Biochemist: How does an antibody grip a surface where small hydrophobic patches lie among charged side chains and exposed loop backbone? That is the problem at this site on a Parabacteroides phage integrase SAM-like domain-containing protein.

The target is: MDEKDLVEGIREYISLLQKEGRYSSAKSYQDAMNSFIRYSGTDRIPYTYINKDTLRRYEAYLLEKGCMRNTVSTYIRRLRCIY

The starting Fv is: VH: QVQLQESGPGLVAPSQSLSITCTVSGFSLTYFTDNWVRQPPGKGLEWLGMISYGGSTSYNSALKSRLSISKDNSKSQVFLKMNSLHTDDTARYYCARFGIGGRYYWGQGTTVTVSS VL: DIVLTQSPASLSASVGETVTITCRASGNIYNYFAWYQQKQGKSPQLLVYYAYFLKDGVPSRFSGSGSGTQYSLKINSLQPDDFGSYYCQHRHRGQTFGGGTKLEIK

Structure prediction before any mutation:
């Protein structure tokens, strides 16, 4: 049986937030998830891929694409909460 | 230039085993999955199985009892073994590597014919 | 196992036309879904992952959509290079390919 990966974990947490009526928080996680899937170029992302180095590279990617620092900080925080 | 190259036996007799090697050159990723896919002549794609970066395997449930996937990271090689061949196993066999960072590569495929 | 039913099996169209290929899953696959293009005699190439993200280098006239059990690939303004075979694939609790769609020049 395949182990749960990062995307599955985020989707489950989004579902939980939605069931609790926390739609703004769920949207924030959805945006972070979509951004990271696009960055990674794949939807199968093991939890072991997330570490300080990969998050630094992702942060640099977002800044290079012109994302505002507040957006970058939010996406990084959301990914850290999940792993 | 990054390449995946399949190397297999060409012709194999029924009831024997098939071994195919996928060799990756010009490629250095720490996170990827290696997949095996076959395509019988004039037919569609059939997923056979995969091996993850960490060595975990997953197989097509219909073929699972006959399949084994392994790898040698020091040689950048991935191996497919299929036992108890039948003429219906005649196909072009592909290896494909999916890495993080948008890196998706397919080999050219190698044809295996199962015939007496 | 989840079964993918891809339609149509073949499709004829002219350069400049817009076409849509569909794929229905026998169970929810939560957007773990991809589209591939295969030209005759060549290896398959990824077009779309996670139902709607284009792989880098794929022209924007390709688009994927759908959720749950219903997914589609749309190709606007067909170019000569777009003719070939197309396959859907799910990657949820196992993997399977759809039966394929052969897109031919009219």
């Amino acid at each position: 049986m395949d182990e749960k990966d990062l995307v599955e974990g985020i989707r489950e947490y989004i579902s939980l937030l939605q069931k609790e009526g926390r739609y703004s928080s769920a949207k924030s996680y959805q945006d972070a998830m979509n951004s990271f899937i696009r960055y990674s170029g794949t939807d199968r992302i093991p939890y072991t891929y997330i570490n300080k180095d990969t998050l630094r590279r992702y942060e640099a990617y977002l800044l290079e694409k012109g994302c505002m620092r507040n957006t970058v900080s939010t996406y990084i925080r959301r990914l850290r909460c999940i792993y | 230039q990054v390449q995946l190259q399949e190397s297999g036996p060409g012709l194999v007799a029924p009831s024997q085993s098939l071994s195919i090697t996928c060799t990756v050159s010009g490629f250095s990723l720490t996170y990827f999955t290696d997949n095996w896919v076959r395509q019988p002549p004039g037919k569609g794609l059939e997923w056979l199985g995969m091996i993850s970066y960490g060595g975990s395997t997953s197989y097509n449930s219909a073929l699972k009892s006959r399949l084994s996937i392994s790898k040698d990271n020091s040689k950048s090689q991935v191996f497919l073994k299929m036992n108890s061949l039948h003429t219906d196993d005649t196909a072009r066999y592909y290896c494909a590597r999916f890495g993080i960072g948008g890196r998706y590569y397919w080999g050219q495929g190698t044809t295996v014919t199962v015939s007496s | 196992d989840i079964v993918l039913t891809q339609s149509p099996a073949s499709l004829s169209a002219s350069v400049g036309e817009t076409v849509t290929i569909t794929c229905r899953a026998s169970g929810n696959i939560y957007n773990y879904f991809a589209w591939y293009q295969q030209k005759q005699g060549k290896s398959p190439q990824l077009l779309v992952y996670y139902a709607y993200f284009l792989k880098d280098g794929v022209p924007s006239r390709f688009s994927g959509s759908g959720s749950g059990t219903q997914y589609s690939l749309k190709i606007n303004s067909l170019q000569p290079d777009d003719f070939g075979s197309y396959y859907c694939q799910h990657r949820h609790r196992g993997q399977t390919f759809g039966g394929g769609t052969k897109l031919e020049i009219k």

Structural biologist: The structures and all shifts in binding are predictions, not measurements. Initially, the heavy chain mainly meets a target loop, while the light chain also reaches the neighboring helices. Numbering is sequential along each chain; residues labelled heavy or light are the antibody's, and the rest are the target's.

Biochemist: What does heavy p.Thr33Asp do?

Structural biologist: It is predicted to be severely damaging. This CDR-H1 threonine has no persistent target contact, and the mutant cannot be placed reliably, so contacts do not explain the loss. The starting design remains the baseline.

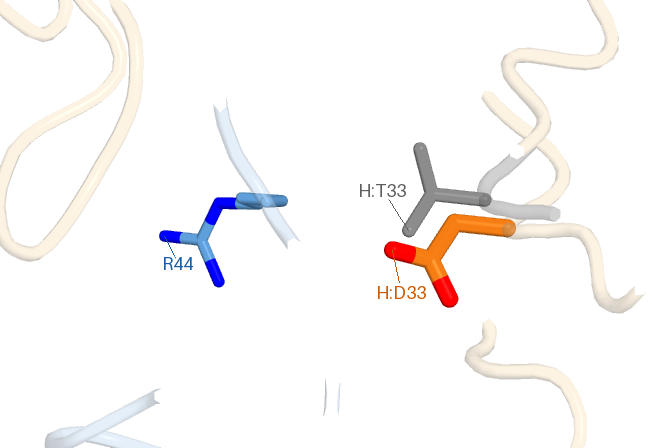
Heavy p.Thr33Asp near target Arg44, with the old side chain gray, the new one orange and target residues blue. Here and below, any dashes link polar atoms that lie close in one sampled model; the description keeps to bonds found in a majority of the models.

Biochemist: And heavy p.Tyr53His with light p.Tyr49Phe?

Structural biologist: The pair is predicted to improve binding and enters the baseline. Light Phe49, a framework residue, gives up tyrosine's hydrogen bond to the Arg38 backbone but rests against that residue, still covering Ile37, Gly41 and Thr42. Neither heavy 53 residue makes steady contact, and light Arg93 loses its Glu8 salt bridge. Neither substitution can be credited alone.

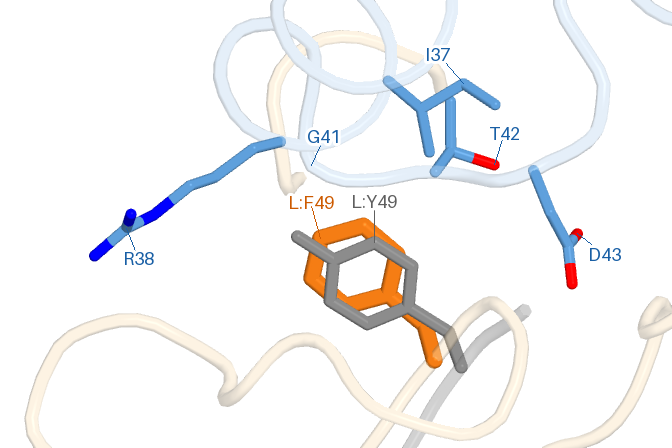
Light p.Tyr49Phe beside target Ile37, Arg38, Gly41 and Thr42.

Biochemist: What about heavy p.Gly99Ser, heavy p.Tyr104Lys and light p.Phe49Gln?

Structural biologist: They are computed to be highly unfavorable. In the baseline, heavy Gly99 grazes Thr42, heavy Tyr104 hydrogen-bonds to Gly41 and Thr42, and light Phe49 covers the Ile37 patch. Removing both rings may be the cost, but the mutant has no trustworthy placement to inspect.

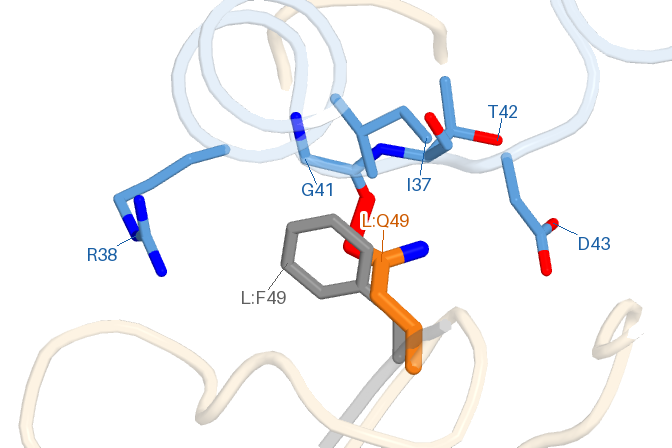
Light p.Phe49Gln with target Ile37, Arg38, Gly41 and Thr42.

Biochemist: Heavy p.Tyr31Trp with light p.Phe49Val?

Structural biologist: The predicted effect is negative. Heavy Trp31 keeps Tyr49 but loses tyrosine's contacts with Pro46 and Thr48, including a backbone hydrogen bond. Light Val49 reaches only Thr42, apparently too short to span the patch. Either loss could matter.

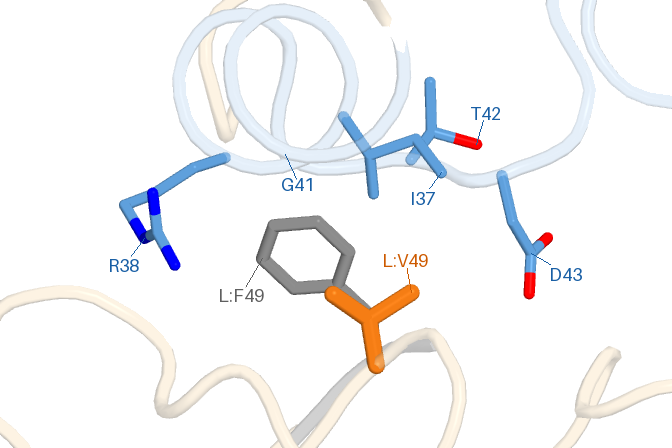
Light p.Phe49Val with target Ile37, Arg38, Gly41 and Thr42.

Biochemist: How does light p.Tyr32Asn fare?

Structural biologist: It is predicted to impair binding. This CDR-L1 tyrosine lies against Val7, Glu8, Asp43 and Arg44, whereas asparagine only skims Val7, Arg11 and Asp43. A broad ring probably bridges helix and loop better than a short amide.

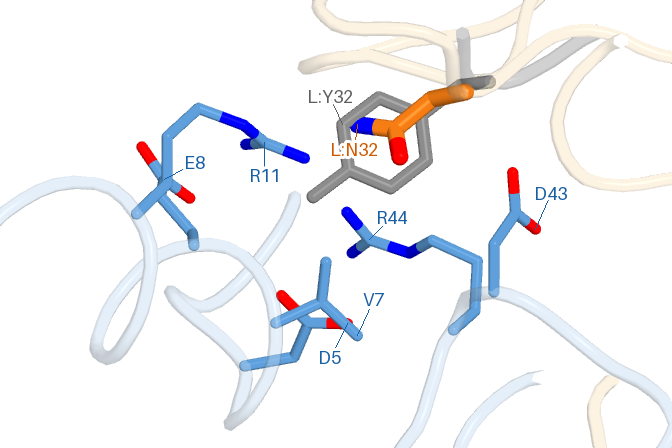
Light p.Tyr32Asn among target Val7, Glu8, Arg11, Asp43 and Arg44.

Biochemist: And heavy p.Tyr104His with light p.Phe53Asn?

Structural biologist: That mutant is computed to be unfavorable. Heavy His104 loses tyrosine's hydrogen bonds to Gly41 and Thr42. In CDR-L2, light Asn53 merely brushes Ile37 and Arg38, where phenylalanine covered both and Asn34. Their separate costs are unresolved here.

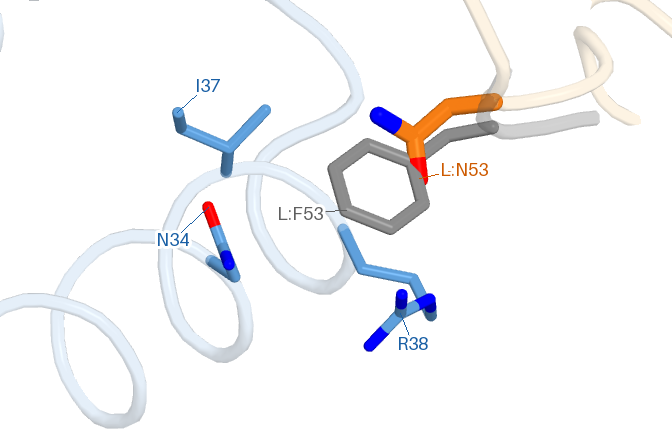
Light p.Phe53Asn beside target Asn34, Ile37 and Arg38.

Biochemist: What of heavy p.Ile100Pro with light p.Phe49Met?

Structural biologist: The predicted effect is strongly negative. Heavy Ile100 in CDR-H3 normally nestles against Thr42, Ile45 and Tyr49, while light Phe49 covers the adjoining patch. No dependable complex emerges for the mutant, so blame cannot be assigned.

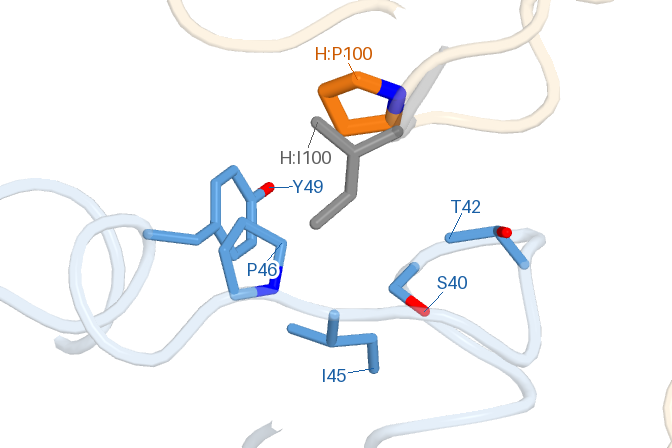
Heavy p.Ile100Pro, overlaid on the earlier design's pose, with target Thr42, Ile45, Pro46 and Tyr49.

Biochemist: Light p.Tyr30Trp?

Structural biologist: It is predicted to be tolerated, leaving the baseline unchanged. Both residues hydrogen-bond to Arg11 through their own backbone, which needs no particular ring. Tryptophan also leans on Arg11, without evident benefit.

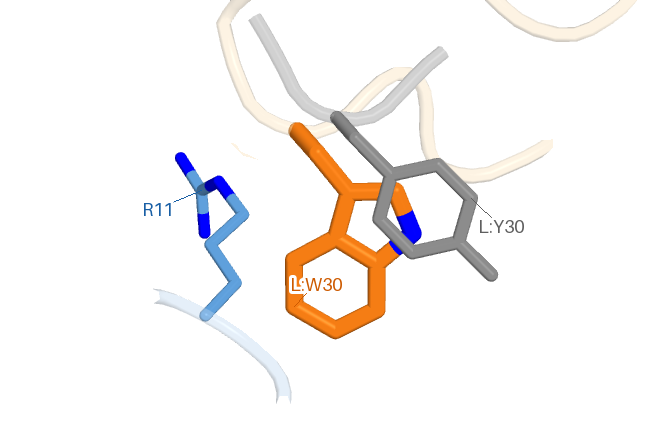
Light p.Tyr30Trp next to target Arg11.

Biochemist: What happens with heavy p.Gly101Ser and heavy p.Tyr104Trp?

Structural biologist: The predicted effect is neutral, and neither is kept. Heavy Ser101 preserves glycine's backbone-to-backbone bond with Ser40. Heavy Trp104 still bonds to the Gly41 backbone, plausibly through its indole NH, and trades the Thr42 hydrogen bond for packing.

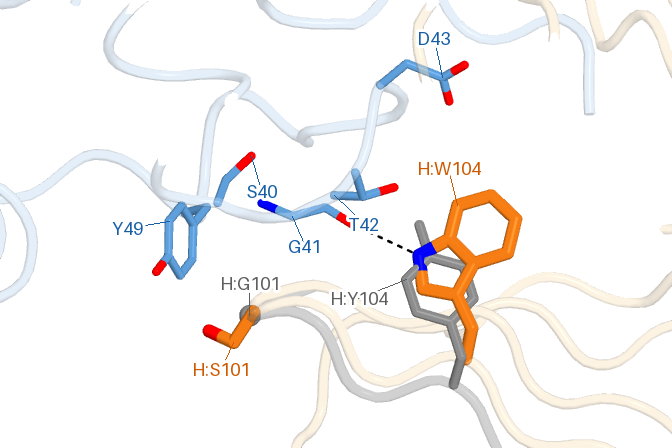
Heavy p.Tyr104Trp and p.Gly101Ser with target Ser40, Gly41 and Thr42.

Biochemist: And light p.Tyr50Trp?

Structural biologist: This substitution is predicted to be advantageous and joins the baseline. Both rings sit against Val7, Ile37 and Asp43, but the hydrogen bond moves from Arg11 to Asn34. Light Tyr32 also gains a Glu8 hydrogen bond and packing against Arg11. The indole may fit better between the helices.

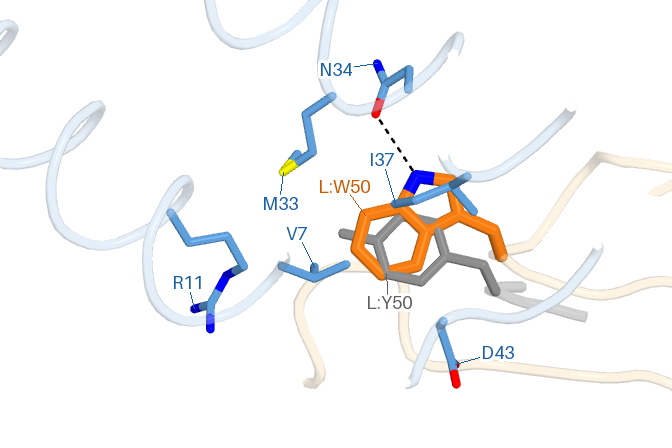
Light p.Tyr50Trp among target Val7, Arg11, Asn34, Ile37 and Asp43.

Biochemist: How about heavy p.Gly54Trp?

Structural biologist: It is predicted to be damaging. This CDR-H2 glycine makes no lasting contact, and tryptophan only grazes Glu3 and Thr48. The bulk might strain the loop, though the contacts do not establish that.

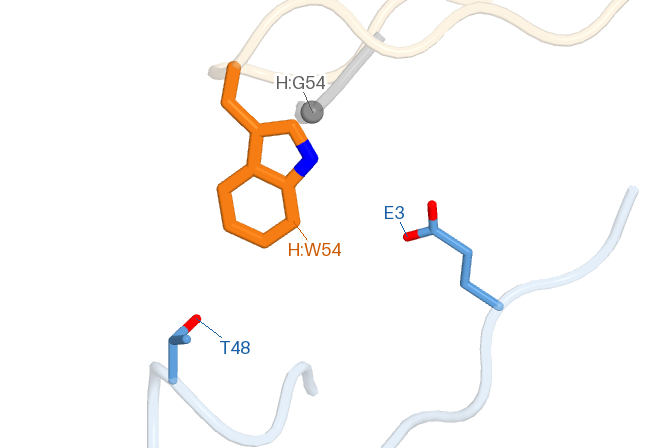
Heavy p.Gly54Trp near target Glu3 and Thr48.

Biochemist: Light p.Tyr52Ser?

Structural biologist: It is computed to be favorable and is carried forward. Tyrosine scarcely reaches Asn34, and serine has no regular partner. Contacts do not explain the gain; perhaps a smaller residue lets CDR-L2 settle.

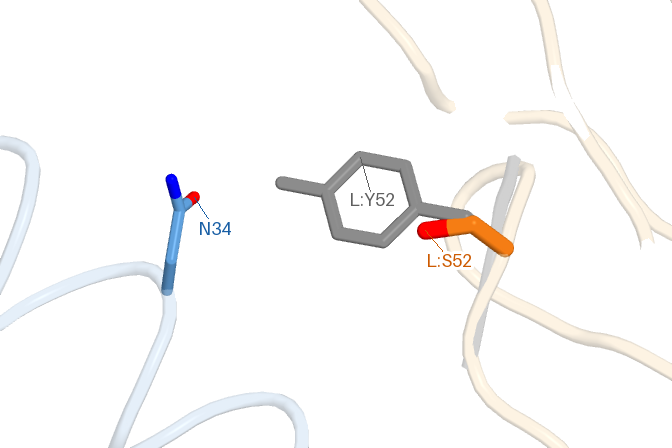
Light p.Tyr52Ser near target Asn34.

Biochemist: What does heavy p.Tyr104His do alone?

Structural biologist: It is predicted to impair binding greatly. Tyrosine's bond to the Gly41 backbone disappears, and histidine finds no stable replacement. Since tryptophan preserves that bond, histidine may simply lack the reach.

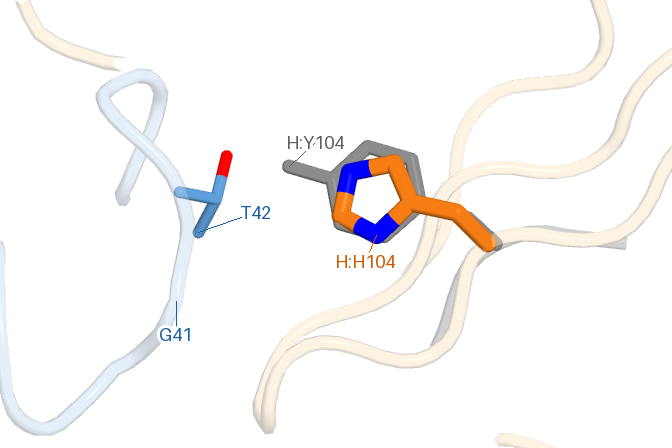
Heavy p.Tyr104His beside target Gly41 and Thr42.

Biochemist: And light p.Phe53Tyr?

Structural biologist: Predicted binding is essentially unchanged, so phenylalanine stays. Both rings cover Asn34, Ile37 and Arg38. Tyrosine adds a hydrogen bond to the Asn34 backbone, which may only repay the cost of taking its hydroxyl out of water.

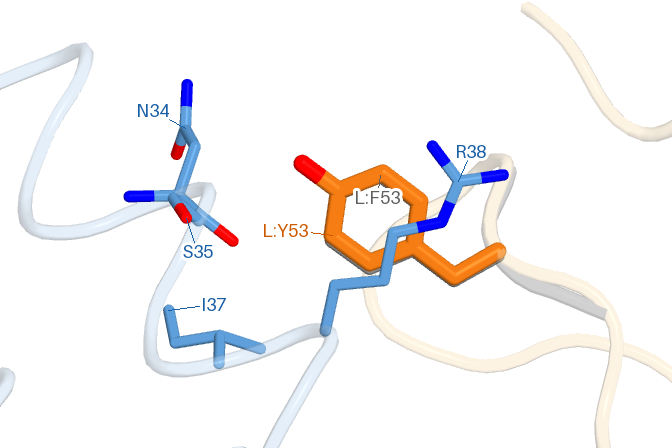
Light p.Phe53Tyr with target Asn34, Ile37 and Arg38.

Biochemist: What about light p.Tyr32Asn on the present baseline?

Structural biologist: Here it is computed to be very unfavorable. Tyrosine now contacts Val7, Arg11, Asp43 and Arg44 and hydrogen-bonds to Glu8 and Arg11, while the mutant has no credible docked arrangement. That richer network may explain the larger penalty.

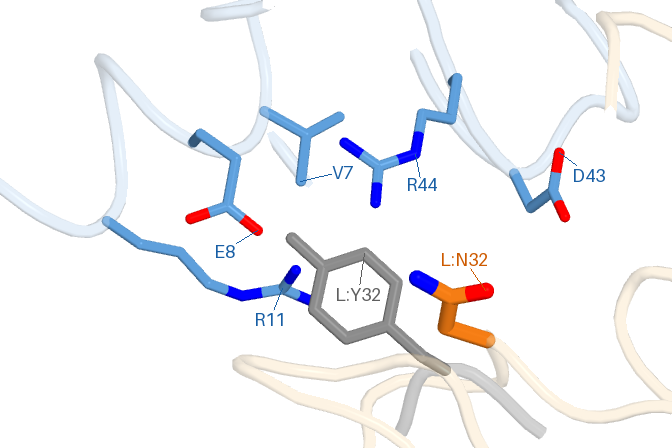
Light p.Tyr32Asn with target Val7, Glu8, Arg11, Asp43 and Arg44.

Biochemist: How do p.Thr33Asp, p.Ser52Thr and p.Ile100Pro fare together in the heavy chain?

Structural biologist: The predicted effect is positive, and all three enter the baseline. Heavy Asp33 forms a salt bridge with Arg44 and heavy Thr52 hydrogen-bonds to Glu3, where their predecessors had no steady partners. Heavy Pro100 keeps Thr42, Pro46 and Tyr49 but loses Ile45. Light Tyr32 and light Arg91 release Arg44, suggesting that it shifts toward the heavy chain. The aspartate and proline each appear in earlier mutants predicted to be severely damaging, so context seems to matter, and no substitution earns sole credit.

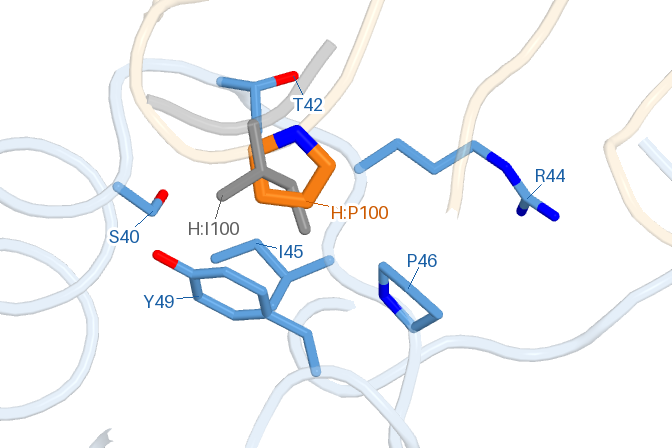
Heavy p.Ile100Pro among target Thr42, Arg44, Ile45, Pro46 and Tyr49.

Biochemist: And light p.Phe33Leu with light p.Trp50Tyr?

Structural biologist: They are predicted to be heavily damaging. Either light 33 residue just brushes Asp43. Light Tyr50 keeps tryptophan's packing partners but lacks its Asn34 bond, while heavy Thr52 loses its bond to Glu3 and heavy Tyr104 its hold on Gly41. This fits the earlier preference for tryptophan, although leucine may contribute.

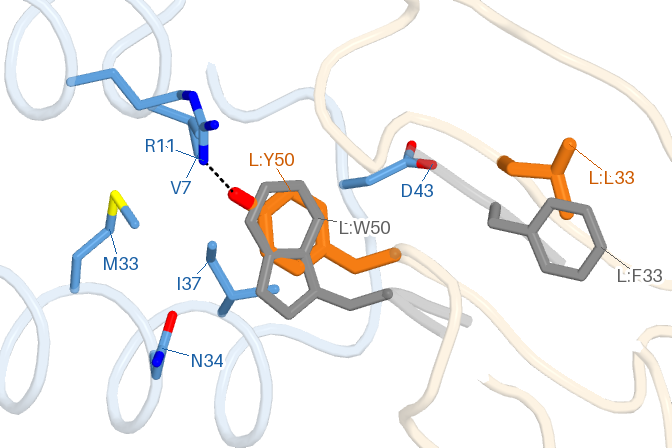
Light p.Trp50Tyr and p.Phe33Leu with target Val7, Asn34, Ile37 and Asp43.

Biochemist: Which design comes out best overall?

Structural biologist: The one carrying heavy p.Thr33Asp, p.Ser52Thr, p.Tyr53His and p.Ile100Pro, with light p.Tyr49Phe, p.Tyr50Trp and p.Tyr52Ser. Its interface is confidently modelled, and its predicted binding is far better than at the start.

Its sequence is: VH: QVQLQESGPGLVAPSQSLSITCTVSGFSLTYFDDNWVRQPPGKGLEWLGMITHGGSTSYNSALKSRLSISKDNSKSQVFLKMNSLHTDDTARYYCARFGPGGRYYWGQGTTVTVSS VL: DIVLTQSPASLSASVGETVTITCRASGNIYNYFAWYQQKQGKSPQLLVFWASFLKDGVPSRFSGSGSGTQYSLKINSLQPDDFGSYYCQHRHRGQTFGGGTKLEIK

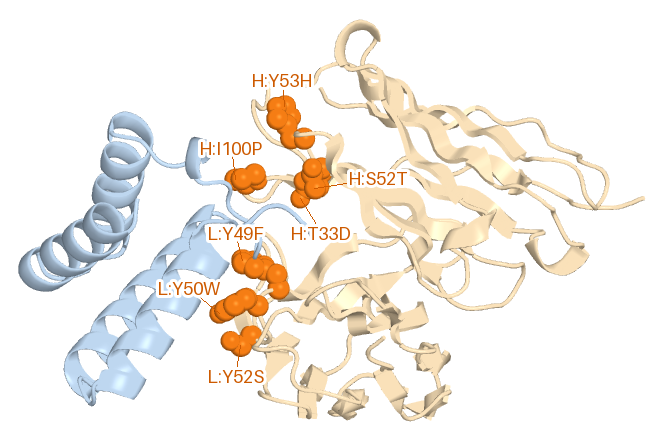
The final complex, with the target pale blue, the antibody pale orange and side chains that differ from the start as orange spheres.

Biochemist: So what does this target want from a binder?

Structural biologist: The predictions favor aromatic coverage around Val7 and Ile37: light Tyr32, light Phe49, light Trp50 with its bond to Asn34, and phenylalanine or tyrosine at light 53. Along the target loop, they favor a long aromatic hydrogen-bond donor at heavy 104 for Gly41, backbone bonds from heavy 101 and 102 to Ser40, and packing around Pro46 from heavy Tyr31 and a nonpolar heavy 100.

In the best model, charged residues find partners too: light Arg91 for Asp43, heavy Thr52 for Glu3, and heavy Asp33 for Arg44, although that aspartate is favored only with its companion substitutions. The predictions argue against swapping the central rings for small or flexible side chains, histidine at heavy 104 and tryptophan at heavy 54.